Client: What is the target, and where is the site?

Consultant: It is the C-terminal domain of glutathione S-transferase U14 from Arabidopsis thaliana. The site is a largely hydrophobic surface of helices and adjoining loops.

Client: Here is the target: NAYDRASARFWAQYIDDKCFEAANALTGANNDEERIAATGKLTECLAILEETFQKSSKGLGFFGGETIGYLDIACAALLGPISVIEMFSADKFVREETTPGLIQWAVRFRAHEAVRPYMPTVEEVTEL

Every mutation is in the binder, a 64-residue minibinder that starts as: MPAYKAAVRRFVLDIFAGLIPFISSDELDDIIDEVARRHDGSDEEFLAEVLRALDEKRRERLAQ

A model of the two together, with the target as the first chain:
Amino acid sequence: NAYDRASARFWAQYIDDKCFEAANALTGANNDEERIAATGKLTECLAILEETFQKSSKGLGFFGGETIGYLDIACAALLGPISVIEMFSADKFVREETTPGLIQWAVRFRAHEAVRPYMPTVEEVTEL
Amino acid sequence: MPAYKAAVRRFVLDIFAGLIPFISSDELDDIIDEVARRHDGSDEEFLAEVLRALDEKRRERLAQ
């Protein structure tokens, strides 16, 4: 419906403006001040995405409810760069303690029949 | 629709970049545009069609 479409466009813009920007800033940080600032921004945006997931999923498995939708695809694109950052920095951003919904969602997204045959394994991603 | 294509494009580039070394950004855009022109189903089905097309391209190139 119109509310769901407008909400998805808002959150996609949010992901681009905040989450990817923070992840990119963290990857490109040249000193501790930049790294700490980007870490704070990434942590904040992931907490907001976690809250958004809890509200928009309506107790179902995906941001769009029962099936993969636009916002799920946008969020899944973010998880790649975050996984790389976590591997090289030894910090965890998507964690059971702060983003339990995103943890479970990522498992469901990767296991989904439309996606699973094509997704790299966690091992393949981490061995780069 | 443009934002929708962009989300899929970013997802592919960020997740598959290390696994699809033979696909240029132009080829990716062509695949996404081709699927989008024919597609009238759900977001889920669109994603599945793009991923299947990319996988076929990858297999063709690895076989060479």

Consultant: All structures and outcomes here are computed, not measured. Each design is built on and compared with the incumbent, the best so far.

Client: How do aspartate in place of Ala3 and glutamine in place of Glu44 change affinity?

Consultant: They are predicted to lower it. Ala3 rests against target Tyr70, while Glu44 hydrogen-bonds to target Ile68 and His112. The mutant cannot be placed reliably, and this pair alone cannot show which mutation is responsible.

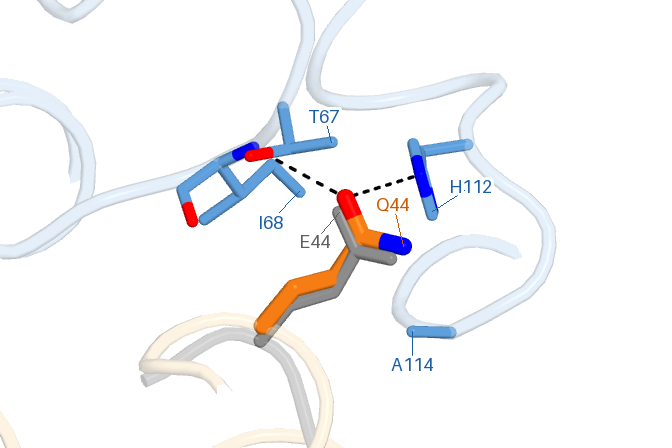
Glutamine (orange) in place of Glu44 (gray) appears beside target Thr67, Ile68 and His112 (blue). Only one of the repeated predictions is pictured each time, with dashes for its possible hydrogen bonds; only those that persist from model to model count as bonds in the text.

Client: Is tryptophan in place of Leu19, with tyrosine in place of Glu44, an improvement?

Consultant: No, a large predicted regression, with no dependable pose. Leu19 lies against target Pro120, and Glu44 against the target's loops. Either bulky ring might crowd its neighbors.

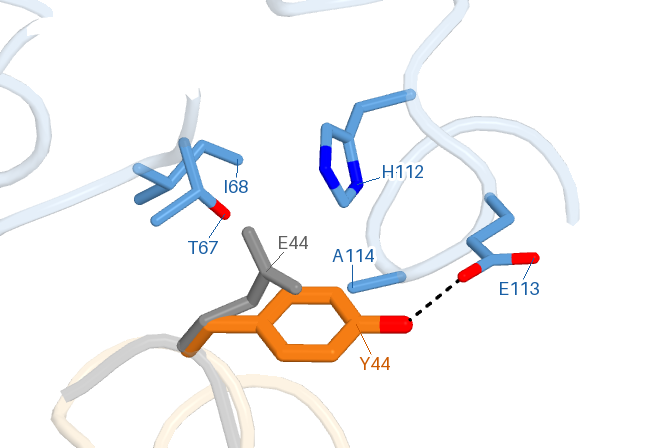
Tyrosine in place of Glu44 appears beside target Thr67, Ile68 and His112.

Client: Would lysine in place of Phe11 weaken binding?

Consultant: Yes, greatly, the prediction says. From helix 1, Phe11 nestles against target Ala76, Ala77 and Phe109. The mutant's placement is uncertain, but burying a charge among those nonpolar residues is probably costly.

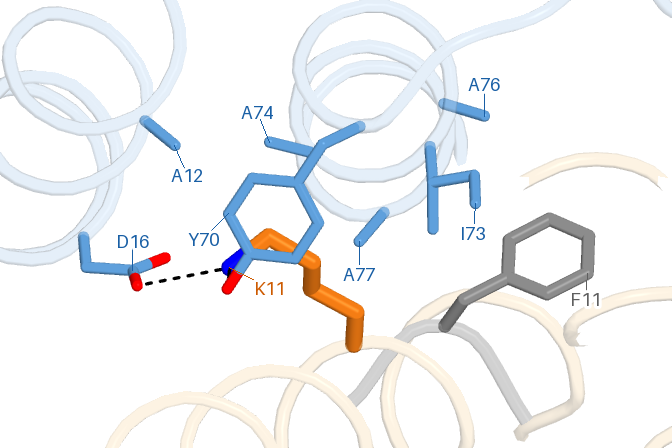
Lysine in place of Phe11 appears beside target Ile73, Ala76 and Ala77.

Client: Do arginine in place of Asp14 and serine in place of Ile15 raise, lower or preserve binding?

Consultant: They raise predicted binding, and both enter the incumbent. Asp14 touches only target Pro81; arginine also reaches target Phe20 and Ala77, taking over from binder Arg10, and forms a salt bridge with target Asp16. Serine largely gives up isoleucine's packing against target Met119 and Pro120, which binder Phe16 picks up. Removing a negative charge near target Asp16 may help, but neither mutation is isolated.

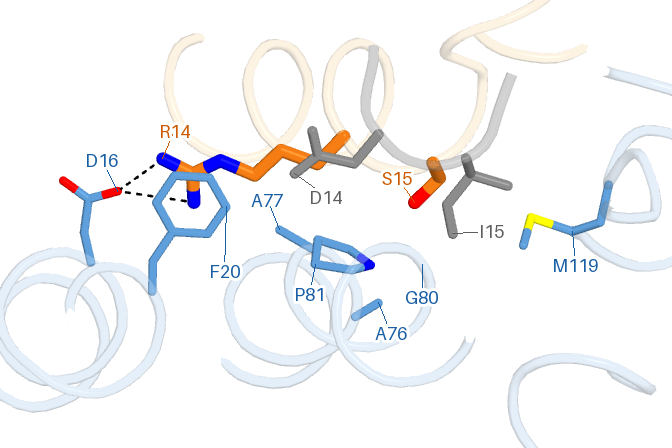
Arginine and serine in place of Asp14 and Ile15 appear beside target Asp16, Phe20 and Pro81.

Client: How does phenylalanine in place of Glu44 change affinity?

Consultant: It is expected to lower it. The ring, on helix 4, still meets target Thr67, Ile68 and His112 and adds Ala114, but the hydrogen bonds vanish, and binder Leu51 loses target Val115. Extra packing apparently cannot replace those bonds.

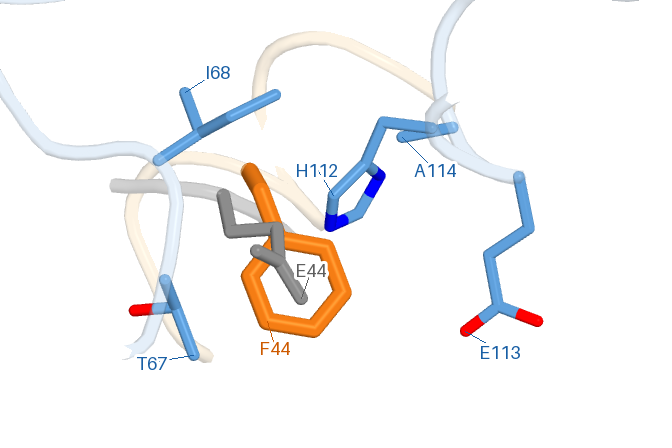
Phenylalanine in place of Glu44 appears beside target Ile68, His112 and Ala114.

Client: Is histidine in place of Leu47 an improvement?

Consultant: No, a severe computed regression. Leu47, on helix 4, sits among target Ile68, Ile73 and Phe109. No trustworthy pose emerges with histidine, whose polar ring probably suits that oily patch poorly.

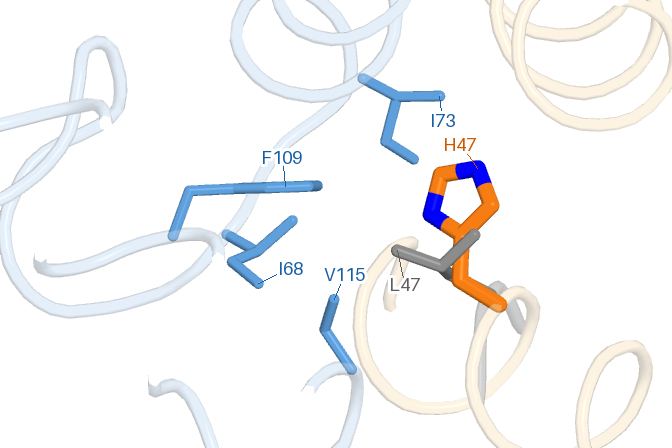
Histidine in place of Leu47 is overlaid on the earlier pose beside target Ile68, Ile73 and Phe109.

Client: Would a design with threonine in place of Gly18 bind less well?

Consultant: No, about as well, as modelled. Glycine, in helix 2, grazes target Leu128; threonine meets target Glu124 without evident benefit. Ties leave the incumbent unchanged.

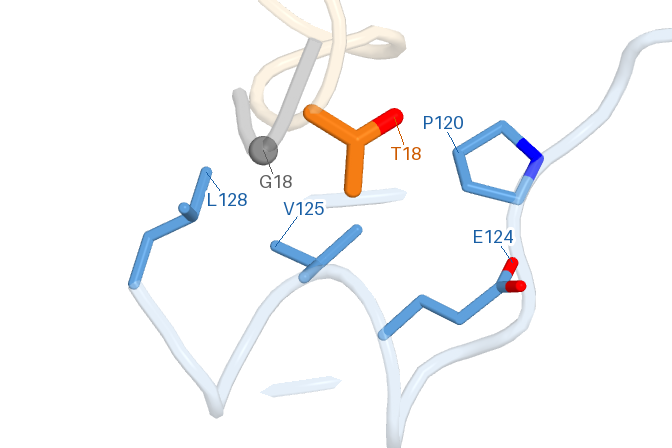
Threonine in place of Gly18 appears beside target Glu124 and Leu128.

Client: Does glutamine in place of Glu44, alone, raise, lower or preserve binding?

Consultant: It preserves predicted binding. Glutamine keeps the hydrogen bonds to target His112 and the Ile68 backbone, so the charge seems dispensable. That casts suspicion on binder Asp3 in the earlier pair, although the incumbent differs.

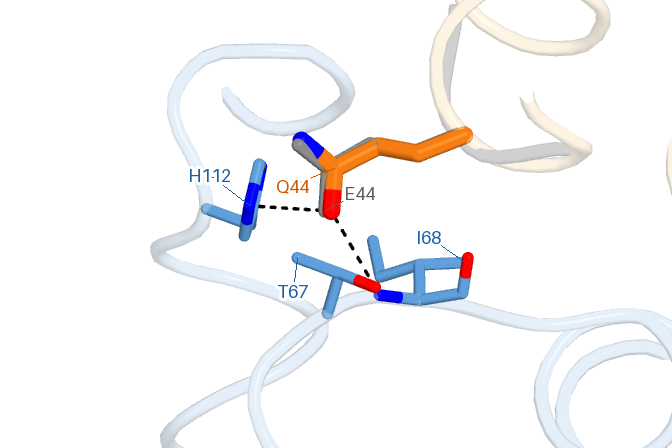
Glutamine in place of Glu44 appears beside target Thr67, Ile68 and His112.

Client: What does isoleucine in place of Arg52 do to affinity?

Consultant: Computed affinity is essentially unchanged. Either side chain only brushes target Tyr118 from helix 4, so probably contributes little.

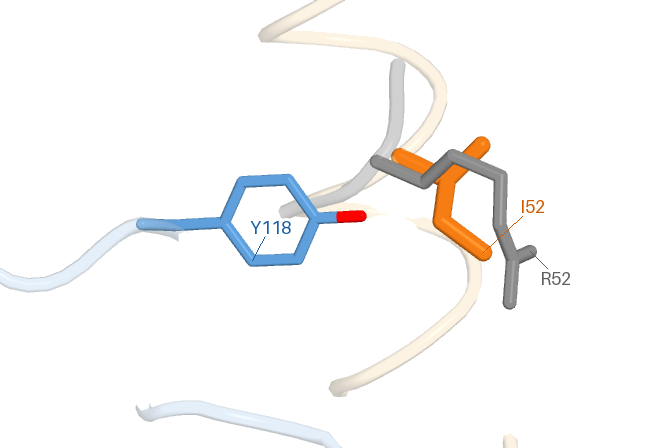
Isoleucine in place of Arg52 appears beside target Tyr118.

Client: Does tyrosine in place of Gly18 improve binding?

Consultant: No, predicted binding is neither better nor worse. Unlike glycine, tyrosine reaches target Pro120 and hydrogen-bonds to the Tyr118 backbone, while binder Ser15 gains bonds to target Ala76 and Gly80. The contacts do not explain the tie.

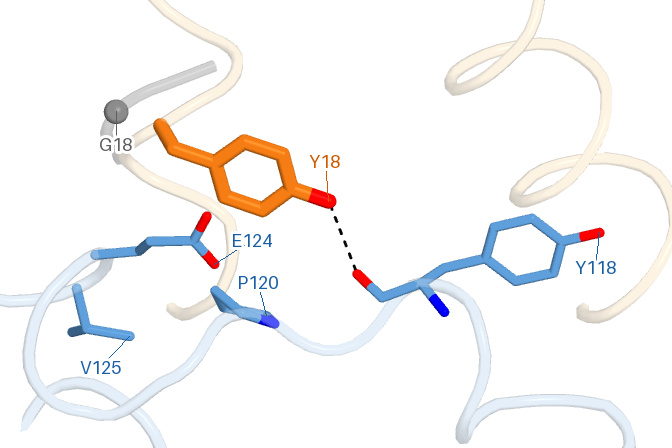
Tyrosine in place of Gly18 appears beside target Tyr118 and Pro120.

Client: Would serine in place of Arg14 weaken binding?

Consultant: No, the design is expected to bind about as well. The salt bridge goes, but serine hydrogen-bonds to the backbone of target Ala77, and binder Arg10 returns to target Phe20 and Ala77, perhaps compensating.

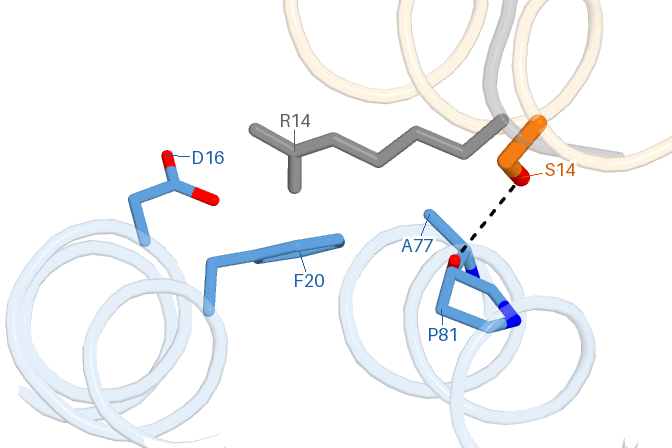
Serine in place of Arg14 appears beside target Asp16, Phe20 and Ala77.

Client: Does tyrosine in place of Asp55 raise, lower or preserve binding?

Consultant: It sharply lowers predicted binding. Asp55, on helix 4, leans on target Tyr118. Another ring may not fit there, though without a reliable pose that is conjecture.

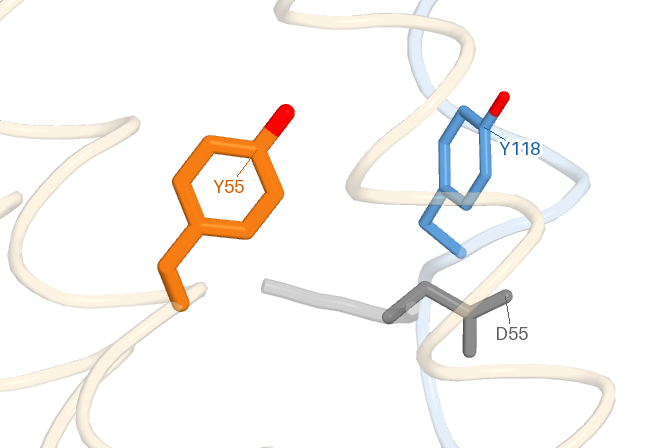
Tyrosine in place of Asp55 is overlaid on the earlier pose beside target Tyr118.

Client: How do phenylalanine in place of Asp43 and tyrosine in place of Leu51 change affinity?

Consultant: Modelled affinity falls steeply, leaving no convincing pose. Asp43 hydrogen-bonds to the backbone of target Tyr70, and Leu51 fits against target Val115 and Tyr118. A lost bond, crowding or both could be responsible.

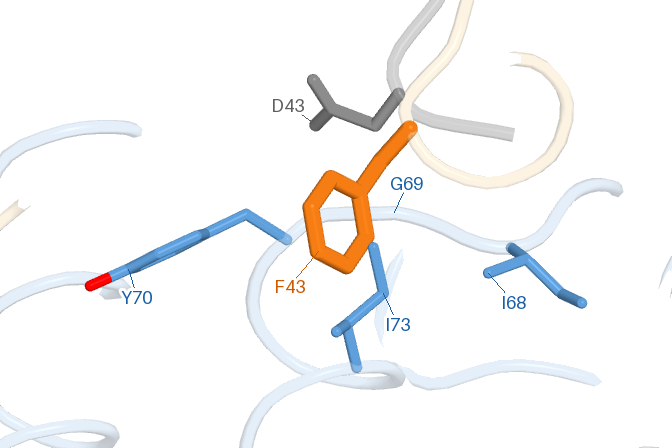
Phenylalanine in place of Asp43 is overlaid on the earlier pose beside target Gly69 and Tyr70.

Client: Is asparagine in place of Arg14 an improvement?

Consultant: No, computed binding holds level. Asparagine keeps target Pro81 and bonds to the Ala77 backbone, while binder Arg10 again covers target Phe20 and Ala77. This position's salt bridge again looks optional.

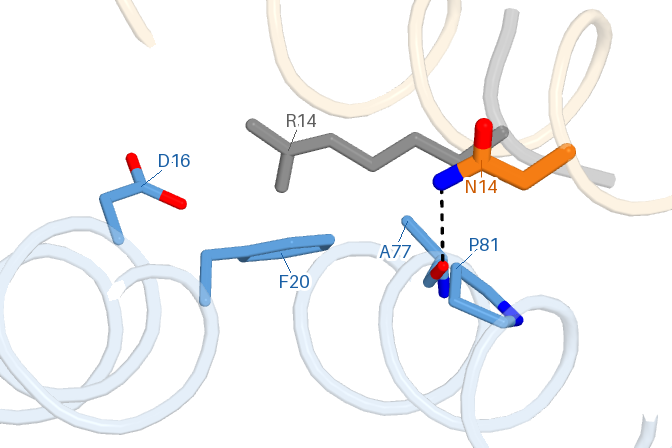
Asparagine in place of Arg14 appears beside target Asp16, Ala77 and Pro81.

Client: Would a design with phenylalanine in place of Arg14 and tryptophan in place of Leu47 bind less well?

Consultant: Yes, far less well by prediction, and its placement is unresolved. Tryptophan may overfill leucine's space beside target Ile73 and Phe109, but phenylalanine also removes a polar side chain near target Asp16, so either could contribute.

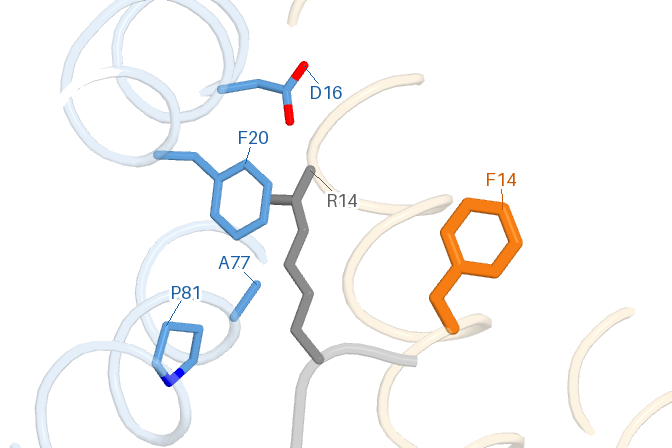
Phenylalanine in place of Arg14 is overlaid on the earlier pose beside target Asp16, Phe20 and Pro81.

Client: Does histidine in place of Phe22 raise, lower or preserve binding?

Consultant: It is predicted to preserve it. Neither residue makes lasting contact with the target from helix 2, which probably explains the indifference.

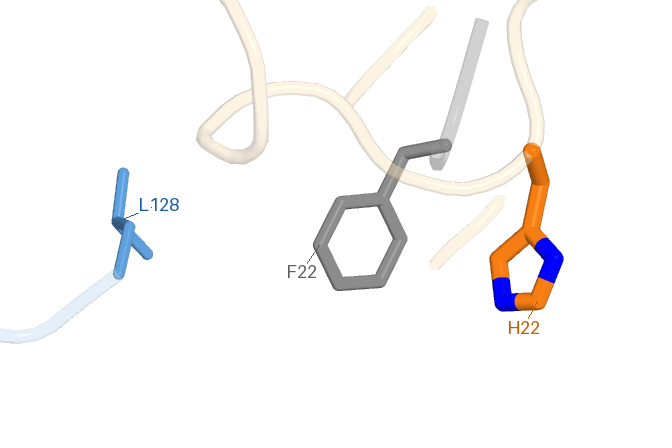
Histidine in place of Phe22 is shown with target Leu128.

Client: How does leucine in place of Tyr4 change affinity?

Consultant: It raises predicted affinity and joins the incumbent. Both residues meet target Tyr70, but binder Ala7 now adds target Ile73, and binder Ala17 reaches target Leu128. The smaller side chain may let helix 1 settle more snugly.

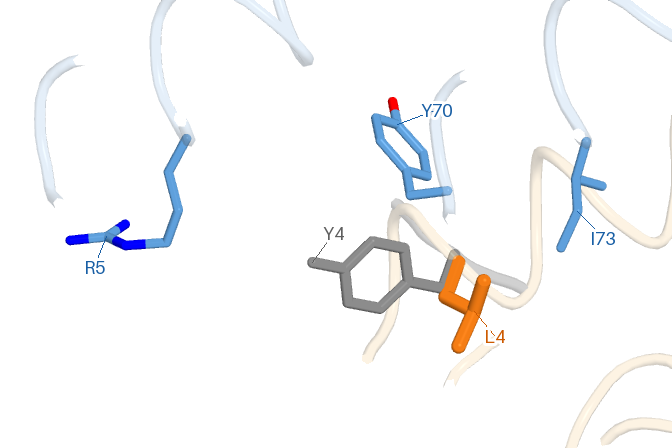
Leucine in place of Tyr4 appears beside target Tyr70 and Ile73.

Client: Is leucine in place of Phe16 an improvement?

Consultant: Yes, a predicted improvement, and it is kept. This binder loop residue retains target Tyr118 and Met119 but releases Pro120, while binder Ser15 gains hydrogen bonds to the backbone of target Ala76, Ala77 and Gly80. Less bulk plausibly lets the serine approach.

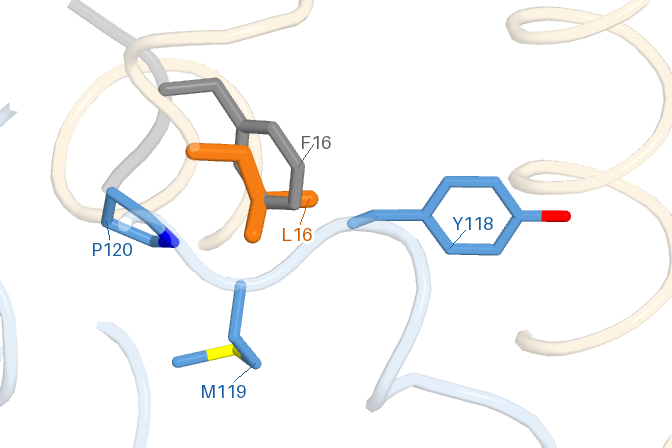
Leucine in place of Phe16 appears beside target Tyr118, Met119 and Pro120.

Client: Which design is best overall?

Consultant: The one carrying Leu4, Arg14, Ser15 and Leu16, predicted to bind far better than the start: MPALKAAVRRFVLRSLAGLIPFISSDELDDIIDEVARRHDGSDEEFLAEVLRALDEKRRERLAQ

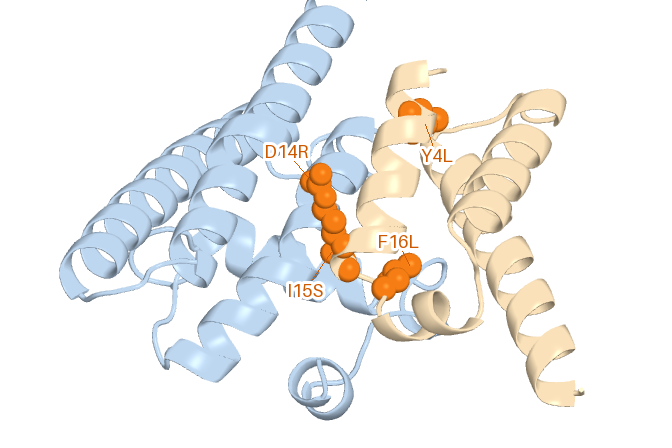
The final complex shows the target in pale blue and the binder in pale orange, with mutated side chains as orange spheres.

Client: What does this target want from a binder?

Consultant: The predictions favor a nonpolar center: binder Phe11 against target Ala76, Ala77 and Phe109, and binder Leu47 against target Ile73. At binder positions 4 and 16, they prefer leucine to the original aromatics.

Around that center, they favor polar partners. Binder position 44 takes glutamate or glutamine for target Ile68 and His112. Binder position 14 accepts arginine, serine or asparagine, with Ser15 alongside bonding to the target backbone. Binder positions 18, 22 and 52 tolerate the substitutions tried.

They argue against lysine at binder position 11, histidine at 47, and aromatic rings at 44 or 55. Keeping binder Ala3, Leu19, Asp43 and Leu51 is also prudent, though that evidence comes only from paired mutations.